# A minibinder for an RNA pyrophosphohydrolase

One tryptophan stood out at the binding site, on a target helix where it met a cluster of the binder's aliphatic side chains. The target was an alphaproteobacterial RNA pyrophosphohydrolase, and the binder was a helical protein of 93 residues. All structures and outcomes here were computed, and none was measured.

Target sequence: MIKLYRPCVGAVIINQNNQIFLGERCGIKNSWQMPQGGIDLNESPQDAILREIEEEIGTNKIDVIKESANWHSYILPETILENVRQYWGNGVIGQRQKWFLCKFTGRDQDINLQTSHQEFFAYMWADKKTVMHYCINFKQEVYENILSEFGF

Starting binder: MSEEEIEELIEEVFEPLRELEKIFFEIFKKENPDLSEEELEEARKSFRIAVESAERKVEARVRRNGGGGIEMYVDDLIDLALSLLFLIEQRRQ

This is the structural model for those sequences.
């Protein structure tokens, strides 16, 4: 069996106080996560994350500071795989994520979650402990590794 | 692609998103047999909102890319499936 990982991107967005952006997913109370998304056709990972940030939190006041050295992978739970594998290529078992450390250079009033592509109903600026508290189990290793890589 | 072809592709990708809603809501019901009708209806609304969010993202992506097959939107399916699984798992805790 060939094991495949779908590529996507994520962002550790920090404010002036070195706090990390978490968004609460629409329709999913207490599902707080760092922004992430897929990569469009002919789109670089960095262009993808900047597009995702503008679409999801409504601002382009973002400086990309650092790209993660490696792709970070996780395996999807079997509940996901057994119910969705007919919709994608054989052997897909997880996602590979390239991560970016980003500095938010605006003010909180520049954040607008009410976009046409609304992903988040609410946001907070959080410390690492809070980020890891809300992180779903199968993503915890990735979140820990990337936050550690970026100095948290 | 013509507008008609774009709209047809959007509906083709919407179909599996709505199927995920059905599948994962049935799992939710089986794991929570003691919920009241009011609690079950609240959960149904949460599932529907998550699916509608995914539908908006898919439509935007189809229109930006101008086409492709369903395999181009697998990440949207995965993201929704993870969101729906999160709704199921937060009740287990």
């Amino acid at each position: 069996m060939i094991k495949l990982y779908r590529p996507c991107v994520g962002a550790v967005i920090i404010n002036q106080n070195n706090q990390i952006f978490l968004g609460e997913r629409c329709g999913i109370k207490n599902s707080w996560q760092m922004p992430q998304g897929g990569i469009d056709l002919n789109e670089s990972p960095q262009d993808a994350i900047l597009r995702e940030i503008e679409e999801e939190i409504g601002t382009n006041k973002i400086d990309v500071i650092k790209e993660s050295a490696n792709w970070h992978s996780y395996i999807l739970p079997e509940t996901i795989l057994e119910n969705v594998r007919q919709y994608w290529g054989n052997g897909v078992i997880g996602q590979r994520q390239k991560w970016f450390l980003c500095k938010f250079t605006g003010r909180d009033q520049d954040i607008n979650l009410q976009t046409s592509h609304q992903e988040f109903f609410a946001y907070m600026w959080a410390d690492k402990k809070t980020v890891m508290h809300y992180c779903i189990n199968f993503k915890q290793e990735v979140y820990e590794n990337i936050l550690s890589e970026f100095g948290f | 692609m013509s507008e008609e072809e774009i709209e047809e592709l959007i509906e083709e990708v919407f179909e599996p998103l709505r199927e995920l809603e059905k599948i994962f809501f049935e799992i939710f019901k089986k794991e929570n047999p003691d919920l009241s009708e009011e609690e079950l209806e609240e959960a149904r609304k949460s599932f529907r909102i998550a699916v509608e969010s995914a539908e908006r993202k898919v439509e935007a992506r189809v229109r930006r890319n101008g086409g492709g097959g369903i395999e181009m939107y697998v990440d949207d399916l995965i993201d929704l499936a993870l969101s729906l699984l999160f709704l199921i798992e937060q009740r287990r805790q």

That tryptophan was the target's Trp88. Each mutant was built on the baseline, the best design up to that point, and compared with it.

1. Ile23→Glu + Ala50→Asn + Lys57→Leu + Leu87→Lys came out far behind in the prediction. The mutant, altered in every helix, had no reliable pose. In the baseline, Ile23 had rested on target Asn83, Ala50 and Leu87 had flanked target Ile28, and Lys57 had paired with target Glu119. Adding polarity at packing sites and removing a salt bridge could each have contributed.

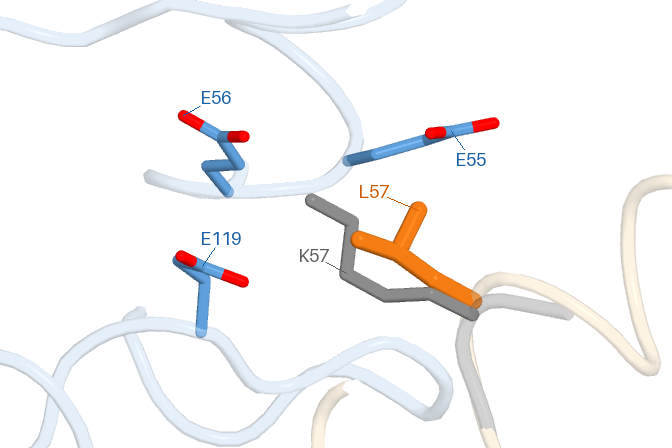
Lys57→Leu, overlaid on the earlier pose near target Glu55, Glu56 and Glu119, with the old side chain gray, the new one orange and target residues blue. Only one of the repeated predictions is pictured each time, with dashes for its possible hydrogen bonds; the discussion ignores those that don't recur across predictions.

2. Leu85→Ile, in helix 3, was expected to hurt. The leucine had lain against target Pro77, Thr79 and Ile80, and the isoleucine mutant could not be placed with confidence. Branching nearer the backbone may have suited the helix or this surface less well.

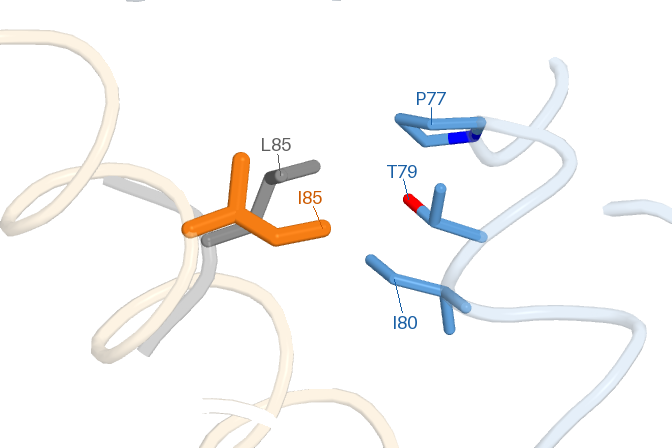
Leu85→Ile beside target Pro77, Thr79 and Ile80.

3. Leu87→Tyr, also in helix 3, was computed to be favorable and became the baseline. Both side chains leaned on Ile28 in a target loop, so no new partner explained the gain. Perhaps the ring covered the isoleucine better.

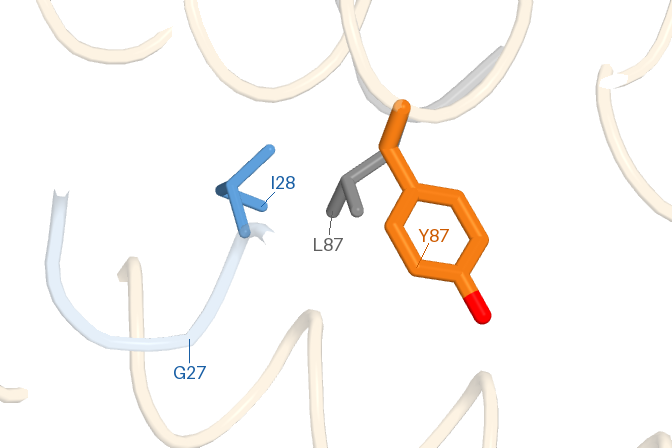
Leu87→Tyr near target Gly27 and Ile28.

4. For Arg64→Phe, in helix 2, the prediction was strongly unfavorable. The arginine had formed salt bridges with target Asp40 and Glu55 while lying against the like-charged Arg51. Phenylalanine gave no dependable pose, suggesting that pairing with the acids mattered more than relieving that repulsion.

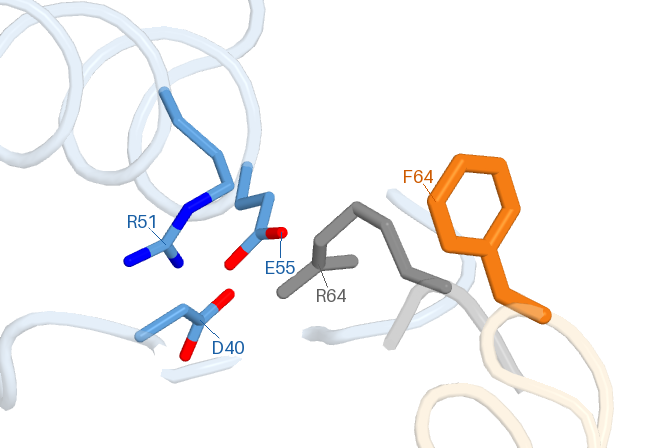
Arg64→Phe among target Asp40, Arg51 and Glu55.

5. Val74→Leu + Ala81→Gly + Leu82→Glu, all in helix 3, came out far ahead in the prediction and were carried forward. Position 74 kept target Trp88 and traded Arg6 for Val84, while Gly81 only grazed the Ile80 that alanine had packed against. Glu82 retained the leucine's contacts with target Leu76, Ile80 and Phe138, and added a hydrogen bond to Tyr74 and a salt bridge to Lys139. Its carbon stem apparently suited the nonpolar patch and its tip the polar rim, though this mutant alone could not apportion credit.

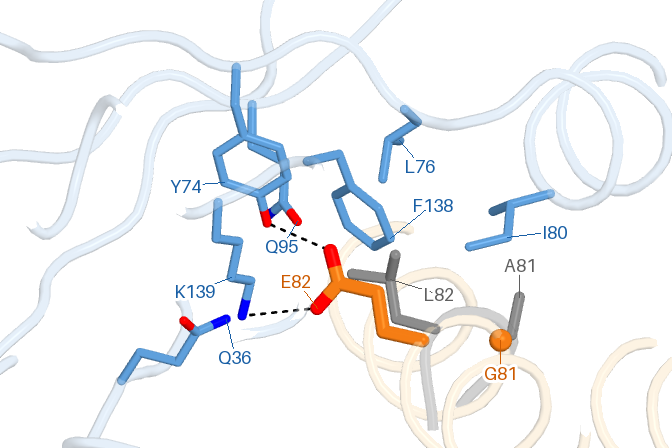
Leu82→Glu and Ala81→Gly, with target residues including Tyr74, Ile80, Phe138 and Lys139.

6. Ser46→Gln, in helix 2, was predicted to hurt. Serine had hydrogen-bonded to the backbone of target Gly27, whereas glutamine merely brushed Gly27 and Ile28. The longer side chain probably overshot that bond, and binder Glu82 and Leu85 also slipped off target Ile80.

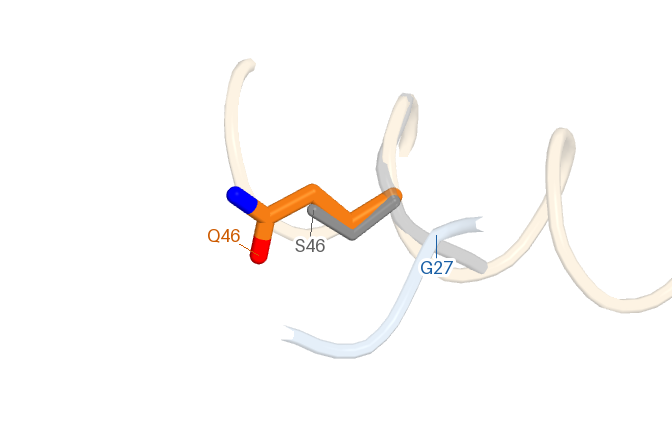
Ser46→Gln next to target Gly27.

7. Leu77→His + Glu82→Trp + Ser83→Gly, along helix 3, were computed to be highly unfavorable. His77 gave up target Val84 and Tyr87 for a hydrogen bond and packing with Trp88. Trp82 kept nonpolar contacts but lost target Tyr74 and Lys139, a plausible cost. Position 83 remained only lightly engaged.

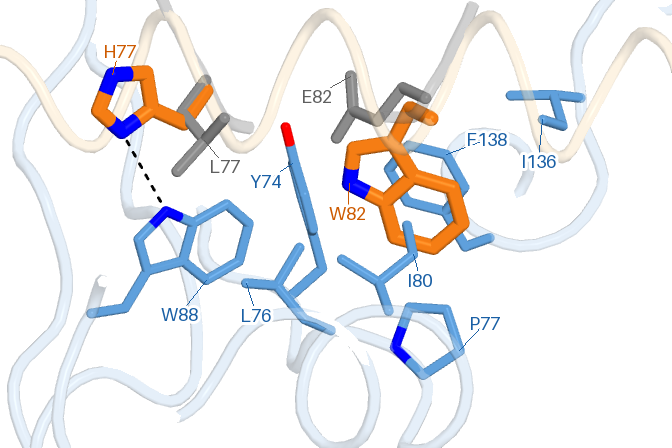
Glu82→Trp and Leu77→His, with target residues including Tyr74, Leu76, Trp88 and Phe138.

8. Ala50→Tyr + Arg56→Tyr + Asn65→Tyr + Glu82→Trp fell far behind in the prediction. No trustworthy pose emerged. The helix 2 residues replaced had touched target Ile28, His117 and Asp40, respectively, and the glutamate was again gone. So many large rings may have crowded the interface, but none could be singled out.

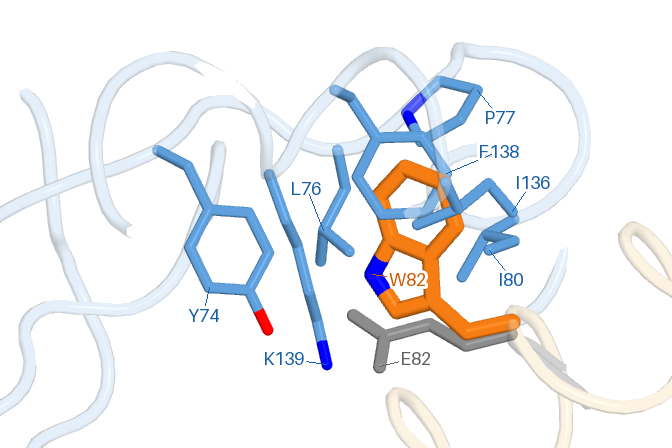
Glu82→Trp, overlaid on the earlier pose near target Tyr74, Phe138 and Lys139.

9. Ala50→Pro + Lys57→Glu + Tyr73→Arg + Asp75→Ala were expected to hurt badly. The pose was uncertain, leaving only the old contacts as a guide. Proline could have distorted helix 2, and Glu57 put an acid where lysine had paired with target Glu56 and Glu119. In helix 3, Tyr73 had only skimmed target Arg6, but Asp75 had held it in a salt bridge and bonded to the Gly38 backbone.

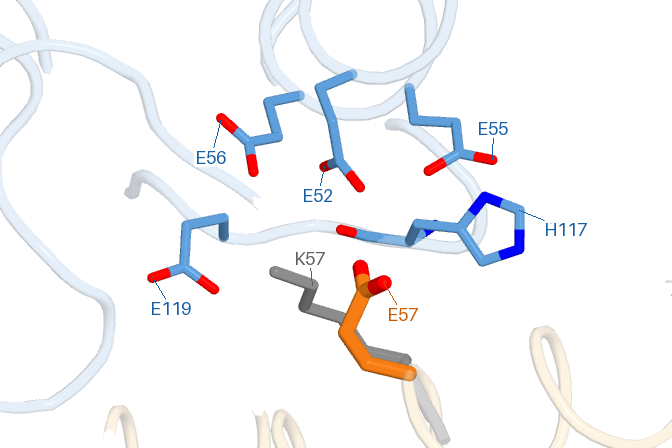
Lys57→Glu near target Glu52, Glu55, Glu56 and Glu119.

10. Glu82→Leu, a reversion in helix 3, came out behind in the prediction. Leucine still packed against target Leu76, Ile80 and Phe138, and reached Pro77, but lost Tyr74 and Lys139. This isolated a benefit of the glutamate, most likely its polar bonds.

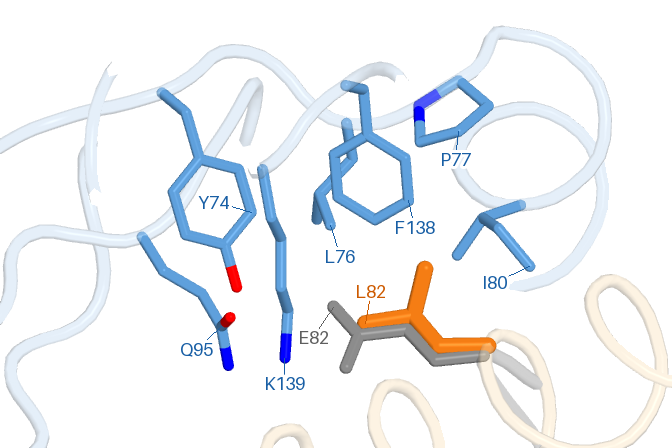
Glu82→Leu with target residues including Tyr74, Leu76, Phe138 and Lys139.

11. Arg64→Lys + Asn65→Asp + Leu74→Phe + Leu80→His were computed to be very unfavorable. On helix 2, neither Lys64 nor Asp65 kept a stable contact, although both predecessors had engaged target Asp40. On helix 3, Phe74 swapped target Val84 for Tyr87 while retaining Trp88, and His80 settled on Gly27 and Ile28, where leucine had only grazed Arg25. Lysine may have lacked arginine's reach, or Asp65 may have been repelled by Asp40.

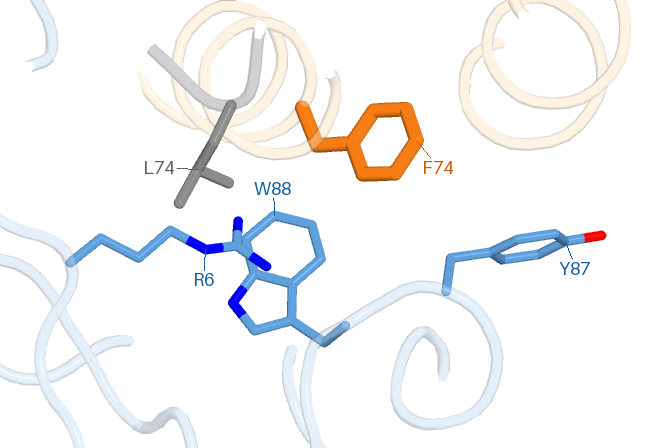
Leu74→Phe near target Arg6, Tyr87 and Trp88, with the old binder overlaid on the new pose.

12. With Arg64→Tyr + Leu77→Phe + Glu82→Ala, the design dropped far behind in the prediction. Tyr64 found no lasting partner, and Ala82 kept only target Phe138. Phe77 retained target Val84 and exchanged Tyr87 for Asn83 and Trp88, but that packing apparently could not offset the lost salt bridges.

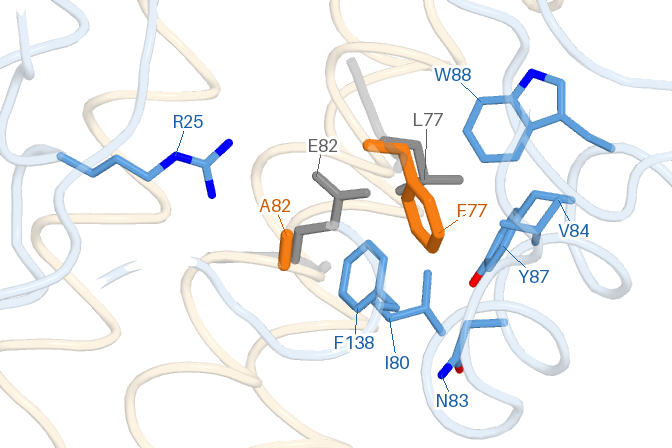
Glu82→Ala and Leu77→Phe, with target residues including Val84, Trp88 and Phe138.

13. Ser83→Asp, in helix 3, left the prediction about level, and the baseline stood. Serine had hardly reached target Arg25 and Ile28, while aspartate made a salt bridge to Arg25 and a hydrogen bond to Gln33. Binder Asp79 lost its backbone hydrogen bond to Arg25, which may have canceled the gain.

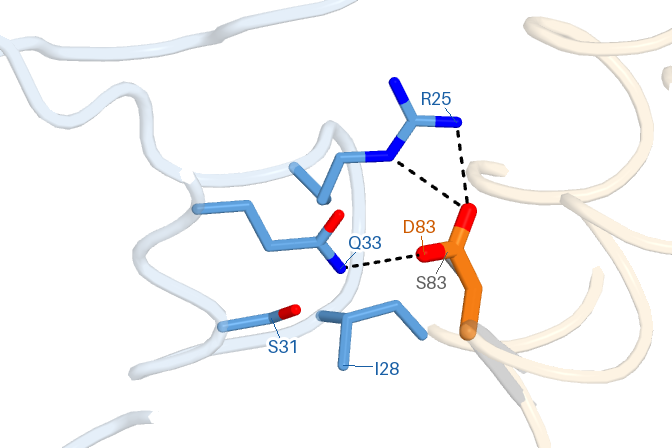
Ser83→Asp near target Arg25, Ile28, Ser31 and Gln33.

14. Ala50→Ile, in helix 2, was expected to hurt severely. Isoleucine added target Gly27 to the existing Ile28 contact, yet binder Ser46, Ile49 and Asp79 lost contacts with target Gly27, Phe121 and Arg25, respectively. The extra bulk seemed to push the loop away, consistent with the earlier mutants at this position.

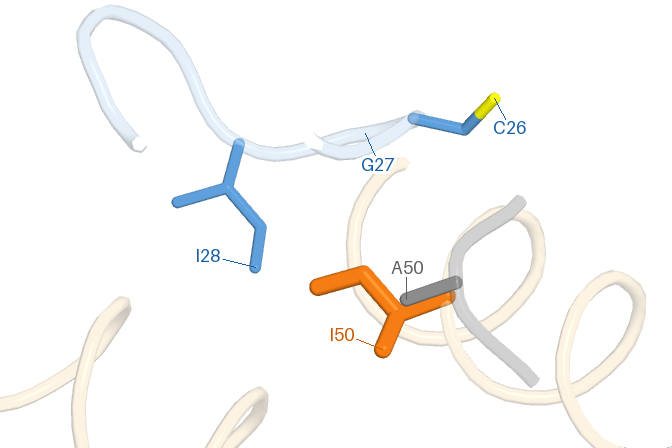
Ala50→Ile against target Cys26, Gly27 and Ile28.

15. Ala60→Arg + Ile70→Val + Asp79→Gln + Ser83→Asp were computed to be favorable and formed the new baseline. Arg60, in helix 2, kept target His117 and added salt bridges to Glu55 and Glu119. In helix 3, Val70 rested on target Trp88, where isoleucine had only brushed Tyr87. Gln79 replaced a backbone bond to target Arg25 with packing and hydrogen-bonded to Gln36, while Asp83 again engaged Arg25 and Gln33. Since Asp83 alone had been neutral, the gain presumably required at least one of the other substitutions.

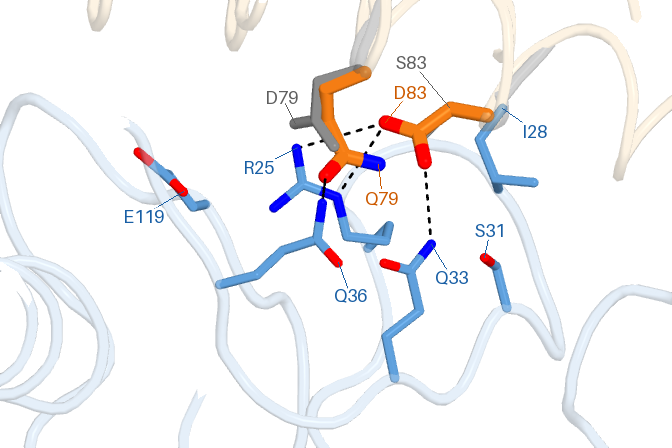
Asp79→Gln and Ser83→Asp, with target residues including Arg25, Gln33 and Gln36.

16. Ser46→Leu + Arg61→Met + Arg64→Asn + Leu77→Lys came out well behind in the prediction, a large setback. No convincing pose remained. Helix 2 had surrendered the hydroxyl that bonded to target Gly27 and the arginines that paired with Asp40. Helix 3 now carried a charge where leucine had met target Val84 and Trp88. Any of these could have mattered.

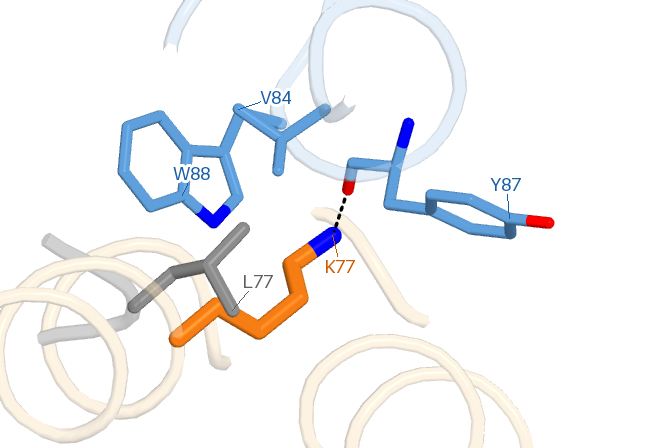
Leu77→Lys near target Val84, Tyr87 and Trp88.

The best design was mutant 15, which also carried the substitutions from mutants 3 and 5. It was predicted to bind far better than the starting design, with a confidently modelled interface.

Final binder: MSEEEIEELIEEVFEPLRELEKIFFEIFKKENPDLSEEELEEARKSFRIAVESAERKVERRVRRNGGGGVEMYLDDLIQLGEDLLFYIEQRRQ

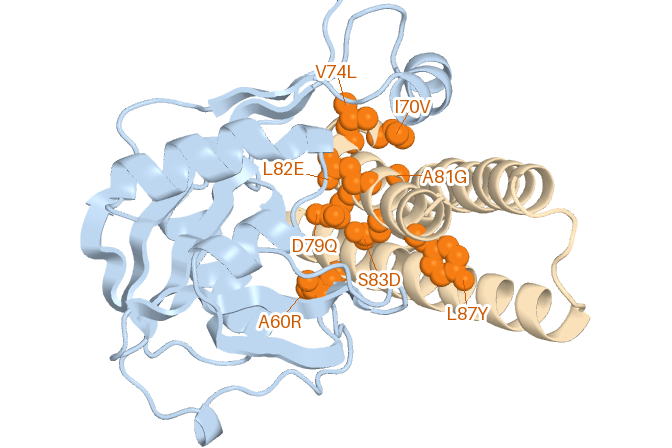
The final complex, with the target pale blue, the binder pale orange and side chains that differ from the start shown as orange spheres.

The predictions favored basic side chains on binder helix 2, facing the target's acids. Arg64 had the firmest support, while Lys57, Arg60 and Arg61 were tested only in combinations. On helix 3, they favored Glu82 for its packing and its reach to target Tyr74 and Lys139, with Leu85 against target Pro77 and Ile80. Aliphatic residues at binder positions 70, 74 and 77 covered target Trp88, and Asp75, Gln79 and Asp83 met target Arg6 and Arg25, though none showed a benefit alone. Around target Gly27 and Ile28, the predictions preferred small residues at binder positions 46 and 50 and a tyrosine at 87. They counted against enlarging those small residues, shifting the branch at 85, or trading the charges at 64 and 82 for nonpolar bulk.